# Reading a minibinder interface on Euglena uS3c

The target is Euglena small ribosomal subunit protein uS3c, or possibly one domain of it: MGQKVHPLGFRLGITKSHSSFWYVERRHYASFVKEDIVIRNFMNKELLETLISLIKIERIYEFSEQRNNTIVYIHVARPERVIGRDGQGLSRIRDILIDRMNYLLGKTPRIITCKVVGVTSPNLDARLLADSVRRELEKRTPFIRAMKTVMLQAMKAGAEGIKVQVSGRLNGIEIARTEWFREGRVPLHTLRADIDYFNDIAHTIYGVLGIKVWVYKV

The starting design is an 87-residue minibinder: GDEDMAEMLDEVEEIVELFMQGDEKGVDKFKEMLKKHLGEPDGPEQTHEAAILRNEDIELFPKLLKLIFKDDPEKYKKFYEKMMKDQ

Backbone model:
Amino acid sequence: MGQKVHPLGFRLGITKSHSSFWYVERRHYASFVKEDIVIRNFMNKELLETLISLIKIERIYEFSEQRNNTIVYIHVARPERVIGRDGQGLSRIRDILIDRMNYLLGKTPRIITCKVVGVTSPNLDARLLADSVRRELEKRTPFIRAMKTVMLQAMKAGAEGIKVQVSGRLNGIEIARTEWFREGRVPLHTLRADIDYFNDIAHTIYGVLGIKVWVYKV
Amino acid sequence: GDEDMAEMLDEVEEIVELFMQGDEKGVDKFKEMLKKHLGEPDGPEQTHEAAILRNEDIELFPKLLKLIFKDDPEKYKKFYEKMMKDQ
Repeated sequence: MGQKVHPLGFRLGITKSHSSFWYVERRHYASFVKEDIVIRNFMNKELLETLISLIKIERIYEFSEQRNNTIVYIHVARPERVIGRDGQGLSRIRDILIDRMNYLLGKTPRIITCKVVGVTSPNLDARLLADSVRRELEKRTPFIRAMKTVMLQAMKAGAEGIKVQVSGRLNGIEIARTEWFREGRVPLHTLRADIDYFNDIAHTIYGVLGIKVWVYKV
Repeated sequence: GDEDMAEMLDEVEEIVELFMQGDEKGVDKFKEMLKKHLGEPDGPEQTHEAAILRNEDIELFPKLLKLIFKDDPEKYKKFYEKMMKDQ
């Protein structure tokens, strides 16, 4: 059967500020979109275990040099794990990225700078909170405990509201079901509300569990 | 894989070119891309890695929408509402 567009994820992605900060002439737009796709795919696959919160991409085209200057900001909870000793980890990742971009998109004059930024409030980040629930469920923590712990952490960190939803064979029970909890305000029907959302998958011996997290912080 | 990435890059190029030309086929191609890349997969293909990569595909959507509607927020709102209603 066909795949469906997730209506909440679609709306949240549209109302959430885009993480690419560049504007360019019409002729270059397709090229820059393609570069964004390659960069984001590469970084998430390369740093899958570290778990990225957000990738921001900034570009400045230097007309006199006909050179694309791209800065990739990688937001993670633990920057030291990405940077490595004396910055060698980050330099290796950048070099591999450049080779991959040249292979997929062709060689052009480009400069890529990678910067790692520590996440200031990890307990307000939907992607990181969803990962916490995922890890607890994979360790077979009862689902109510896994969900409530994350919700408490988010509210203590100053969230205006949080909603957490899990689906599947919860606690290994044979019948699949969907359970959710909400604390505070999560105005999902307001298009102007900036709600941070993430949809993740946990693997258990009984099958997959779906995880959805909504965080509203102001 | 490399073939999947190359195919996605080609689709993006075609969609952008159609929209820059004002061709209505760009809307149909965009809808096909959205269903293909941003839909929720069924069954055993659901993995943590795939969930991570799908969420990054969501960042593509707003850039294409700005291109499609060229800062006309009323057309954008109508298109978005129609897309959500048909879900």

The binder's first helix lies along a helical target surface that includes Val33, Lys34, Ile37 and Val38. Its third helix reaches target Arg40, Asn44 and Arg127, and a strand carrying Phe198, Asn199 and Asp200. Every structure and binding effect described here is computed rather than measured.

Each round makes substitutions in the working design, the best binder so far.

## Round 1: Asp10→Glu/Ala51→His

Binder Asp10 has no lasting target contact, while Ala51 rests on target Asp200. Does Asp10→Glu/Ala51→His improve binding?

Result: Yes, predicted binding rises greatly, and this becomes the working design.

The pose shifts. His51 packs against target Asn199, Asp200 and Ile201 and hydrogen-bonds to the Asn199 backbone, while Glu10 finds no steady partner. A better grip on the strand is plausible, though this round cannot separate the substitutions.

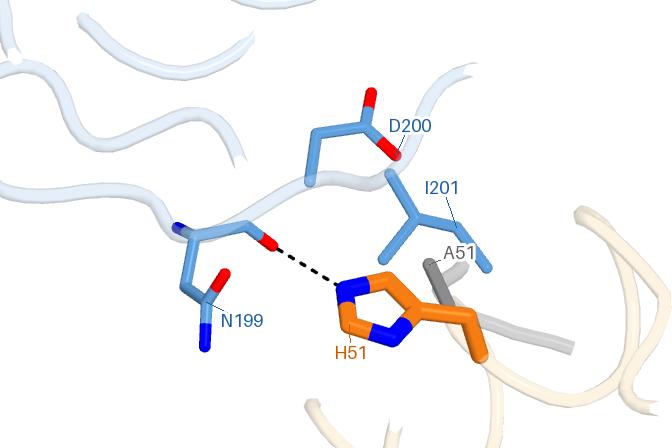
Ala51→His beside target Asn199, Asp200 and Ile201, with the old side chain gray, the new one orange and target residues blue. The close-ups each come from a single predicted structure, whose polar contacts are dashed; the text follows the consensus of the predictions, so the two can differ.

## Round 2: Ile52→Arg

Binder Ile52, in helix 3, lies against target Phe198. Is Ile52→Arg beneficial, detrimental or neutral?

Result: Strongly detrimental, by prediction.

No reliable pose emerges, so the new contacts are unknown. A long, charged side chain may be a poor replacement for a compact hydrophobic one here.

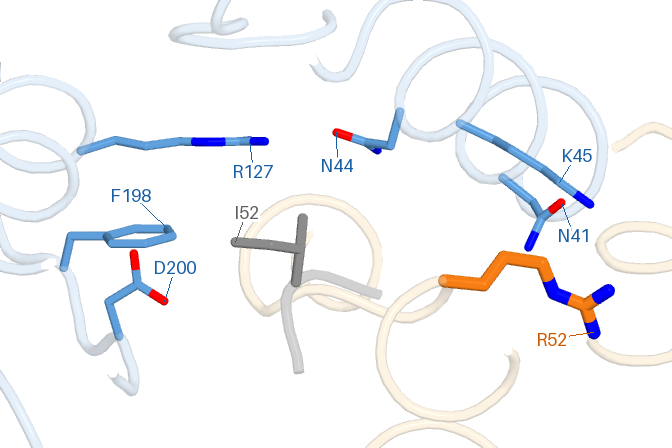
Ile52→Arg, laid onto the earlier pose, near target Asn44, Arg127, Phe198 and Asp200.

## Round 3: His48→Met

Binder His48, in helix 3, hydrogen-bonds to target Arg134 and Asp200 and leans on that arginine. Would the binder hold the target worse or better with His48→Met?

Result: Worse, the prediction says.

The binder adopts a different pose, in which Met48 holds no steady contact. Methionine cannot reproduce histidine's hydrogen bonds, which probably help position the helix.

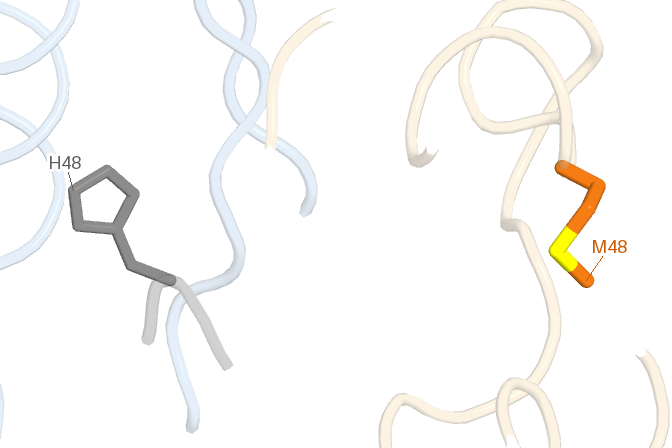
His48→Met, with the old binder laid onto the new pose and no target residue near enough to draw.

## Round 4: His51→Ala

Binder His51 touches target Asn199, Asp200 and Ile201, hydrogen-bonding to the strand's backbone. Tighter or looser binding after His51→Ala?

Result: Much looser, as computed.

The variant cannot be placed with confidence. Since Glu10 remains, however, the comparison isolates His51, whose reach and hydrogen bonding likely explain the gain in round 1.

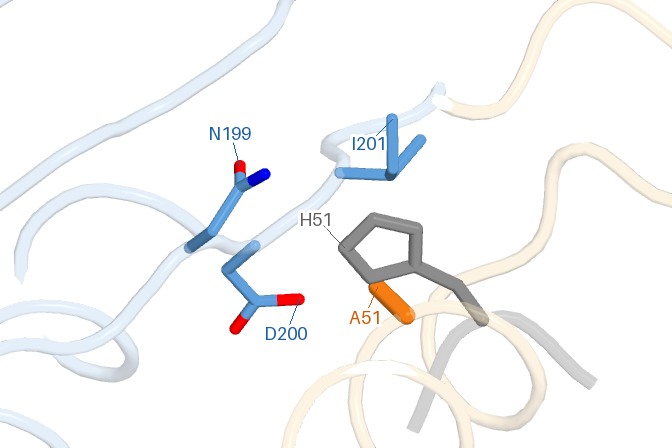
His51→Ala beside target Asn199, Asp200 and Ile201.

## Round 5: Leu9→Asp/Val12→Ile

In helix 1, binder Leu9 meets target Lys34 and Val38, and binder Val12 meets target Val33, Lys34 and Ile37. Does Leu9→Asp/Val12→Ile strengthen binding?

Result: No, predicted binding falls sharply.

Ile12 keeps valine's partners. Asp9 forms a salt bridge with target Lys34 but leaves Val38. Placing a carboxylate by this hydrophobic patch may be costly, though the larger Ile12 could contribute.

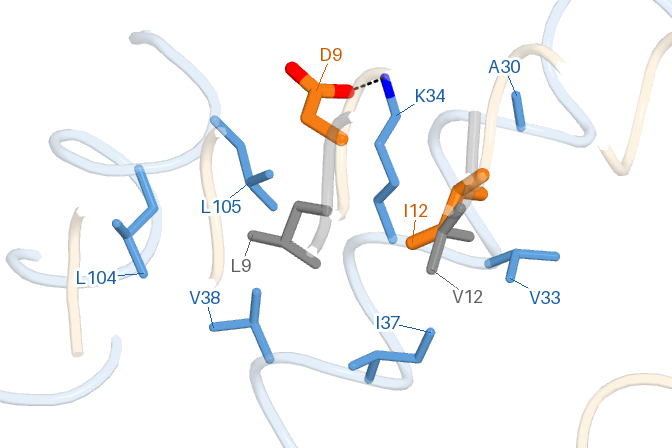
Leu9→Asp/Val12→Ile among target Val33, Lys34, Ile37 and Val38.

## Round 6: Ile52→Thr/Glu56→Tyr

Binder Ile52 contacts target Phe198, while binder Glu56 forms salt bridges with target Arg40 and Arg127 and a hydrogen bond with Asn44. Which label fits Ile52→Thr/Glu56→Tyr: beneficial, detrimental or neutral?

Result: Detrimental, by a large predicted margin.

In a shifted pose, Thr52 hydrogen-bonds to target Asn41 and Tyr56 to target Asp36, while binder His48 loses its bond to target Arg134. Lost hydrophobic packing at 52 or added bulk at 56 may unseat the helix.

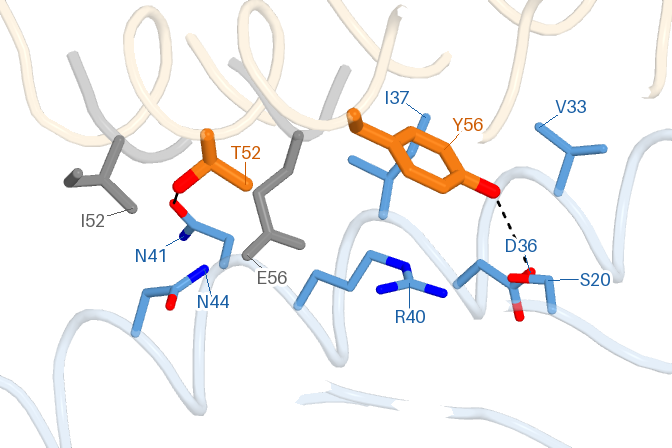
Ile52→Thr/Glu56→Tyr near target Asp36, Ile37, Arg40 and Asn41.

## Round 7: Asp2→Trp/Leu9→Trp

Binder Asp2 pairs with target Arg100 and touches Tyr103, and binder Leu9 sits on target Lys34 and Val38. Would the binder fare better or worse against the target with Asp2→Trp/Leu9→Trp?

Result: Far worse, in the model.

Trp2 trades its partners for target Asn41, and Trp9 adds target Ile37 and Leu105. The pose shifts, and binder Val12 loses target Lys34 and Ile37. The large rings may disrupt more than they add.

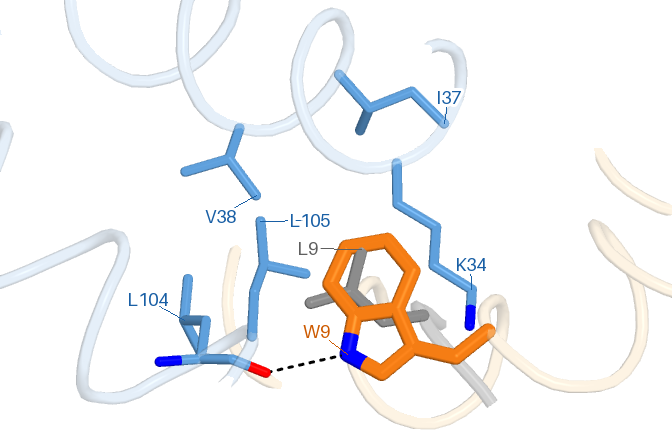
Leu9→Trp among target Lys34, Ile37, Val38, Leu104 and Leu105.

## Round 8: Asp57→Val

Binder Asp57, in helix 3, only grazes target Ile37. Does Asp57→Val tighten or loosen binding?

Result: Predicted binding tightens, and Val57 joins the working design.

Val57 packs against target Ile37, as binder Leu9 now does, although binder Phe61 loses that contact. A small hydrophobic group probably suits this nonpolar neighbor better than a carboxylate, which prefers water.

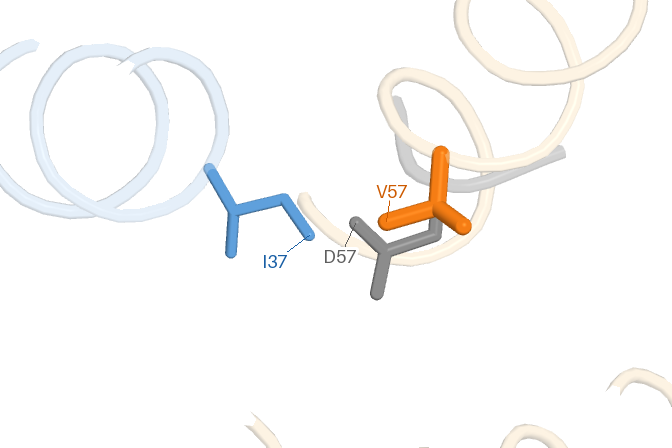
Asp57→Val beside target Ile37.

## Round 9: Glu56→Gln/Lys63→Tyr

Binder Glu56 engages target Arg40, Arg127 and Asn44, whereas binder Lys63, farther along helix 3, has no steady partner. Does Glu56→Gln/Lys63→Tyr improve binding?

Result: No, predicted binding stays about the same.

Gln56 loses the salt bridges but retains target Arg40 packing and the Asn44 hydrogen bond. Tyr63 reaches target His18, Ser20, Phe21 and Trp22. Either the charge at 56 is dispensable or these new contacts offset its loss.

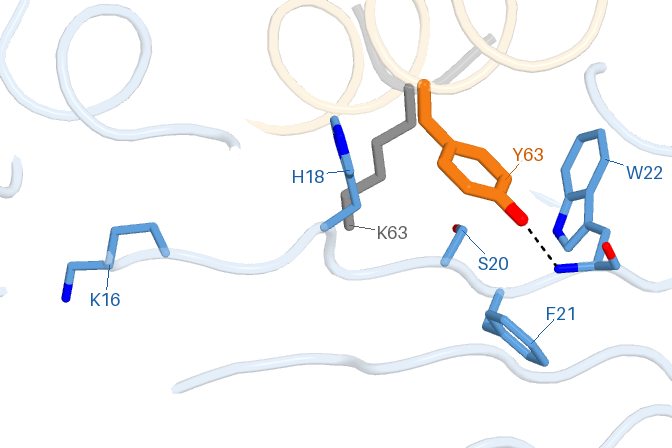
Lys63→Tyr near target His18, Ser20, Phe21 and Trp22.

## Round 10: Gln46→Asn

Binder Gln46, in a loop, makes a backbone hydrogen bond to target His203. Should we call Gln46→Asn beneficial, detrimental or neutral?

Result: Neutral, by prediction.

Asn46 merely brushes target Ile201 and His203, suggesting that the original bond contributes little.

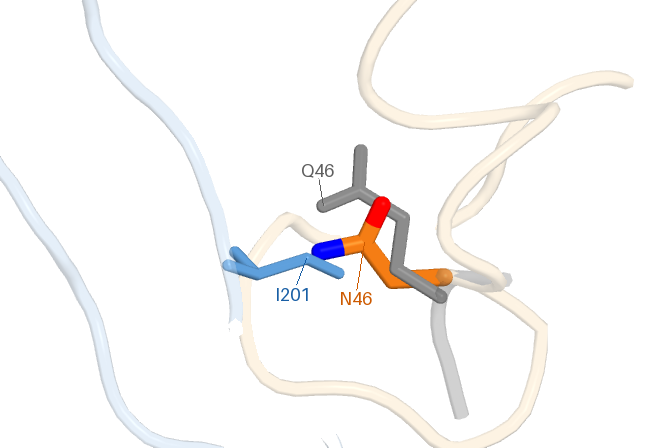
Gln46→Asn beside target Ile201.

## Round 11: Met5→Arg

Binder Met5, in helix 1, rests against target Asn41 and Leu104. Would binding be worse or better with Met5→Arg?

Result: Neither, according to the prediction.

Arg5 only skims target Asn41, Arg100 and Leu104. Binder Leu9 picks up target Leu104, perhaps compensating.

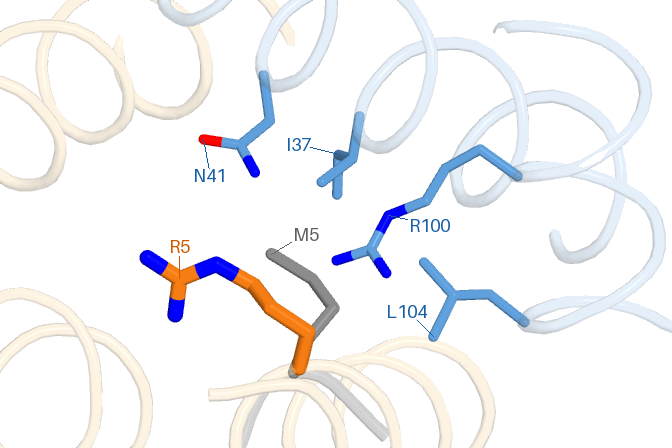
Met5→Arg near target Ile37, Asn41, Arg100 and Leu104.

## Round 12: Lys63→Arg

Binder Lys63 makes no sustained contact with the target. Tighter or looser after Lys63→Arg?

Result: Neither, really, as computed.

Arg63 hardly reaches target Ile14, Thr15 and Lys16, so exchanging one positive side chain for another probably changes little.

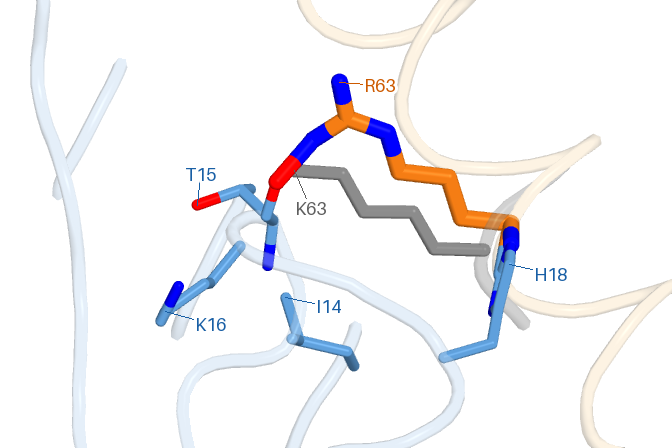
Lys63→Arg near target Ile14, Thr15, Lys16 and His18.

## Round 13: Met20→Tyr/Leu67→Ile

Binder Met20 in helix 1 touches target Arg26 and Tyr29, and binder Leu67 in helix 3 shares that tyrosine. Does Met20→Tyr/Leu67→Ile help binding?

Result: No, predicted binding is roughly unchanged.

Both replacements keep the same partners while some helix 1 contacts rearrange. This end of the interface appears tolerant of side-chain shape.

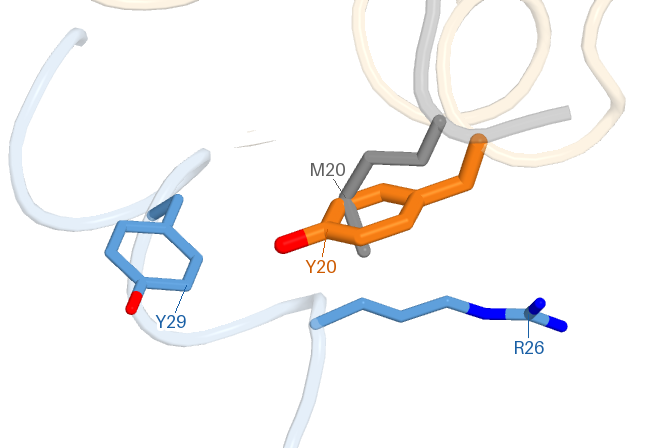
Met20→Tyr beside target Arg26 and Tyr29.

## Round 14: Ile52→Arg/Leu53→Trp

Binder Ile52 now contacts target Asn44 and Phe198, and binder Leu53 contacts target Ile37 and Asn41. Is Ile52→Arg/Leu53→Trp beneficial, detrimental or neutral?

Result: Severely detrimental, in the prediction.

The pose shifts. Arg52 forms salt bridges with target Asp131 and Asp200 but approaches the positive Arg127, while Trp53 loses target Ile37. Repulsion would be consistent with round 2, though poorer packing at 53 may share the blame.

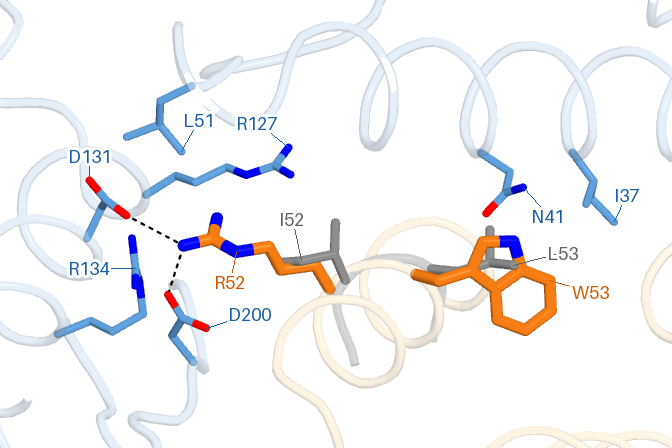
Ile52→Arg/Leu53→Trp among target Ile37, Asn41, Arg127, Asp131 and Asp200.

## Round 15: Leu53→Val

Binder Leu53 spans target Ile37 and Asn41. With Leu53→Val, would this design be better at gripping the target, or worse?

Result: Worse, as modelled.

Val53 keeps target Asn41 but loses Ile37, just as tryptophan does. Leucine's length and shape seem suited to reaching both.

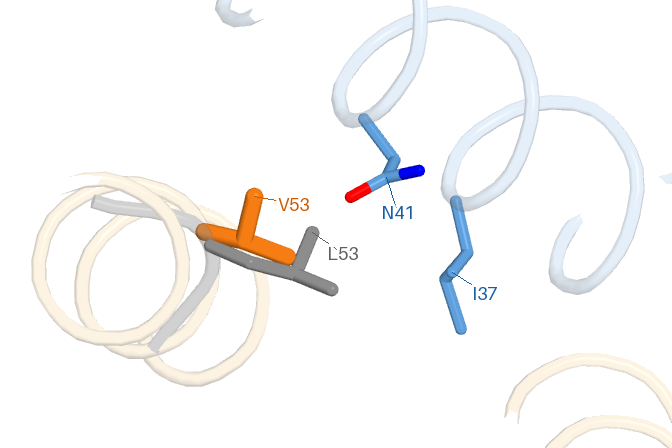
Leu53→Val beside target Ile37 and Asn41.

## Round 16: Asp42→Val

Binder Asp42, in a loop, lightly brushes target Asn199, Ile201 and Val208. Is binding tighter or looser with Asp42→Val?

Result: Neither, with predicted binding about level.

Val42 settles against target Ile201, but this contact brings no evident advantage.

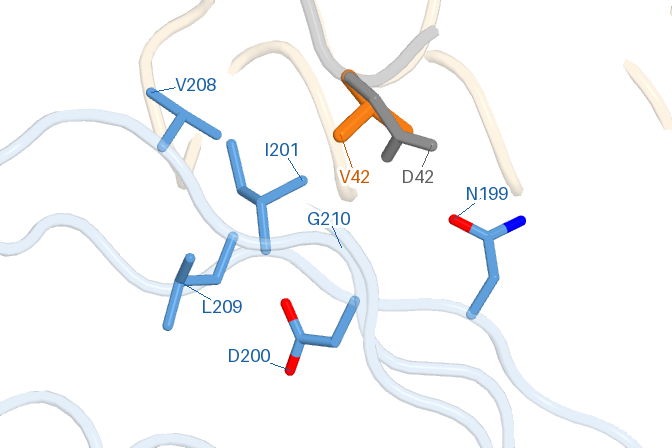
Asp42→Val near target Asn199, Ile201 and Val208.

## What the target wants

The best design is that of round 8, carrying Asp10→Glu/Ala51→His/Asp57→Val. Its interface is confidently modelled, and its predicted binding is far better than the starting design's.

Its sequence is: GDEDMAEMLEEVEEIVELFMQGDEKGVDKFKEMLKKHLGEPDGPEQTHEAHILRNEVIELFPKLLKLIFKDDPEKYKKFYEKMMKDQ

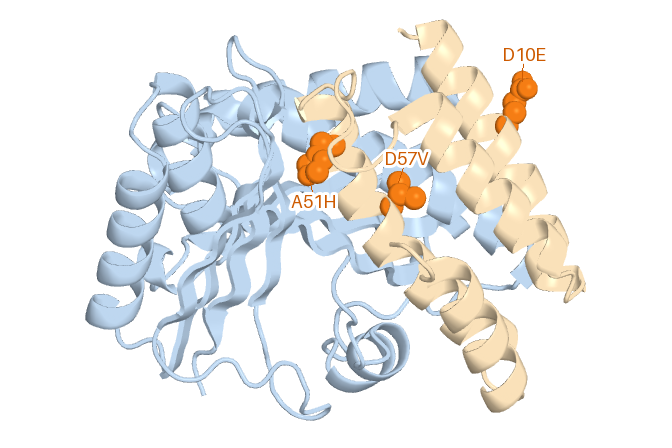
The final complex, with the target pale blue, the binder pale orange and side chains that differ from the start as orange spheres.

Along the target's Phe198 to Ile201 strand, the predictions favor binder histidines at 48 and 51 for their hydrogen bonds, with isoleucine at 52 against the phenylalanine. Around target Ile37 and Val38, they favor modest aliphatic side chains: binder Leu53, Val57 and, judging only from paired substitutions, Leu9. Binder position 56 appears to accept glutamate or, at least alongside Tyr63, glutamine. The substitutions tried at binder positions 5, 20, 42, 46, 63 and 67 make little predicted difference.

The predictions argue against arginine at binder position 52, shortening 51 or 53, and placing carboxylates by the hydrophobic patch. Variants with large aromatics at binder position 9, 53 or 56 also fare poorly, though each carries a second substitution. Extra contacts alone do not ensure better predicted binding, so each side chain should match the size and polarity of the surface it faces.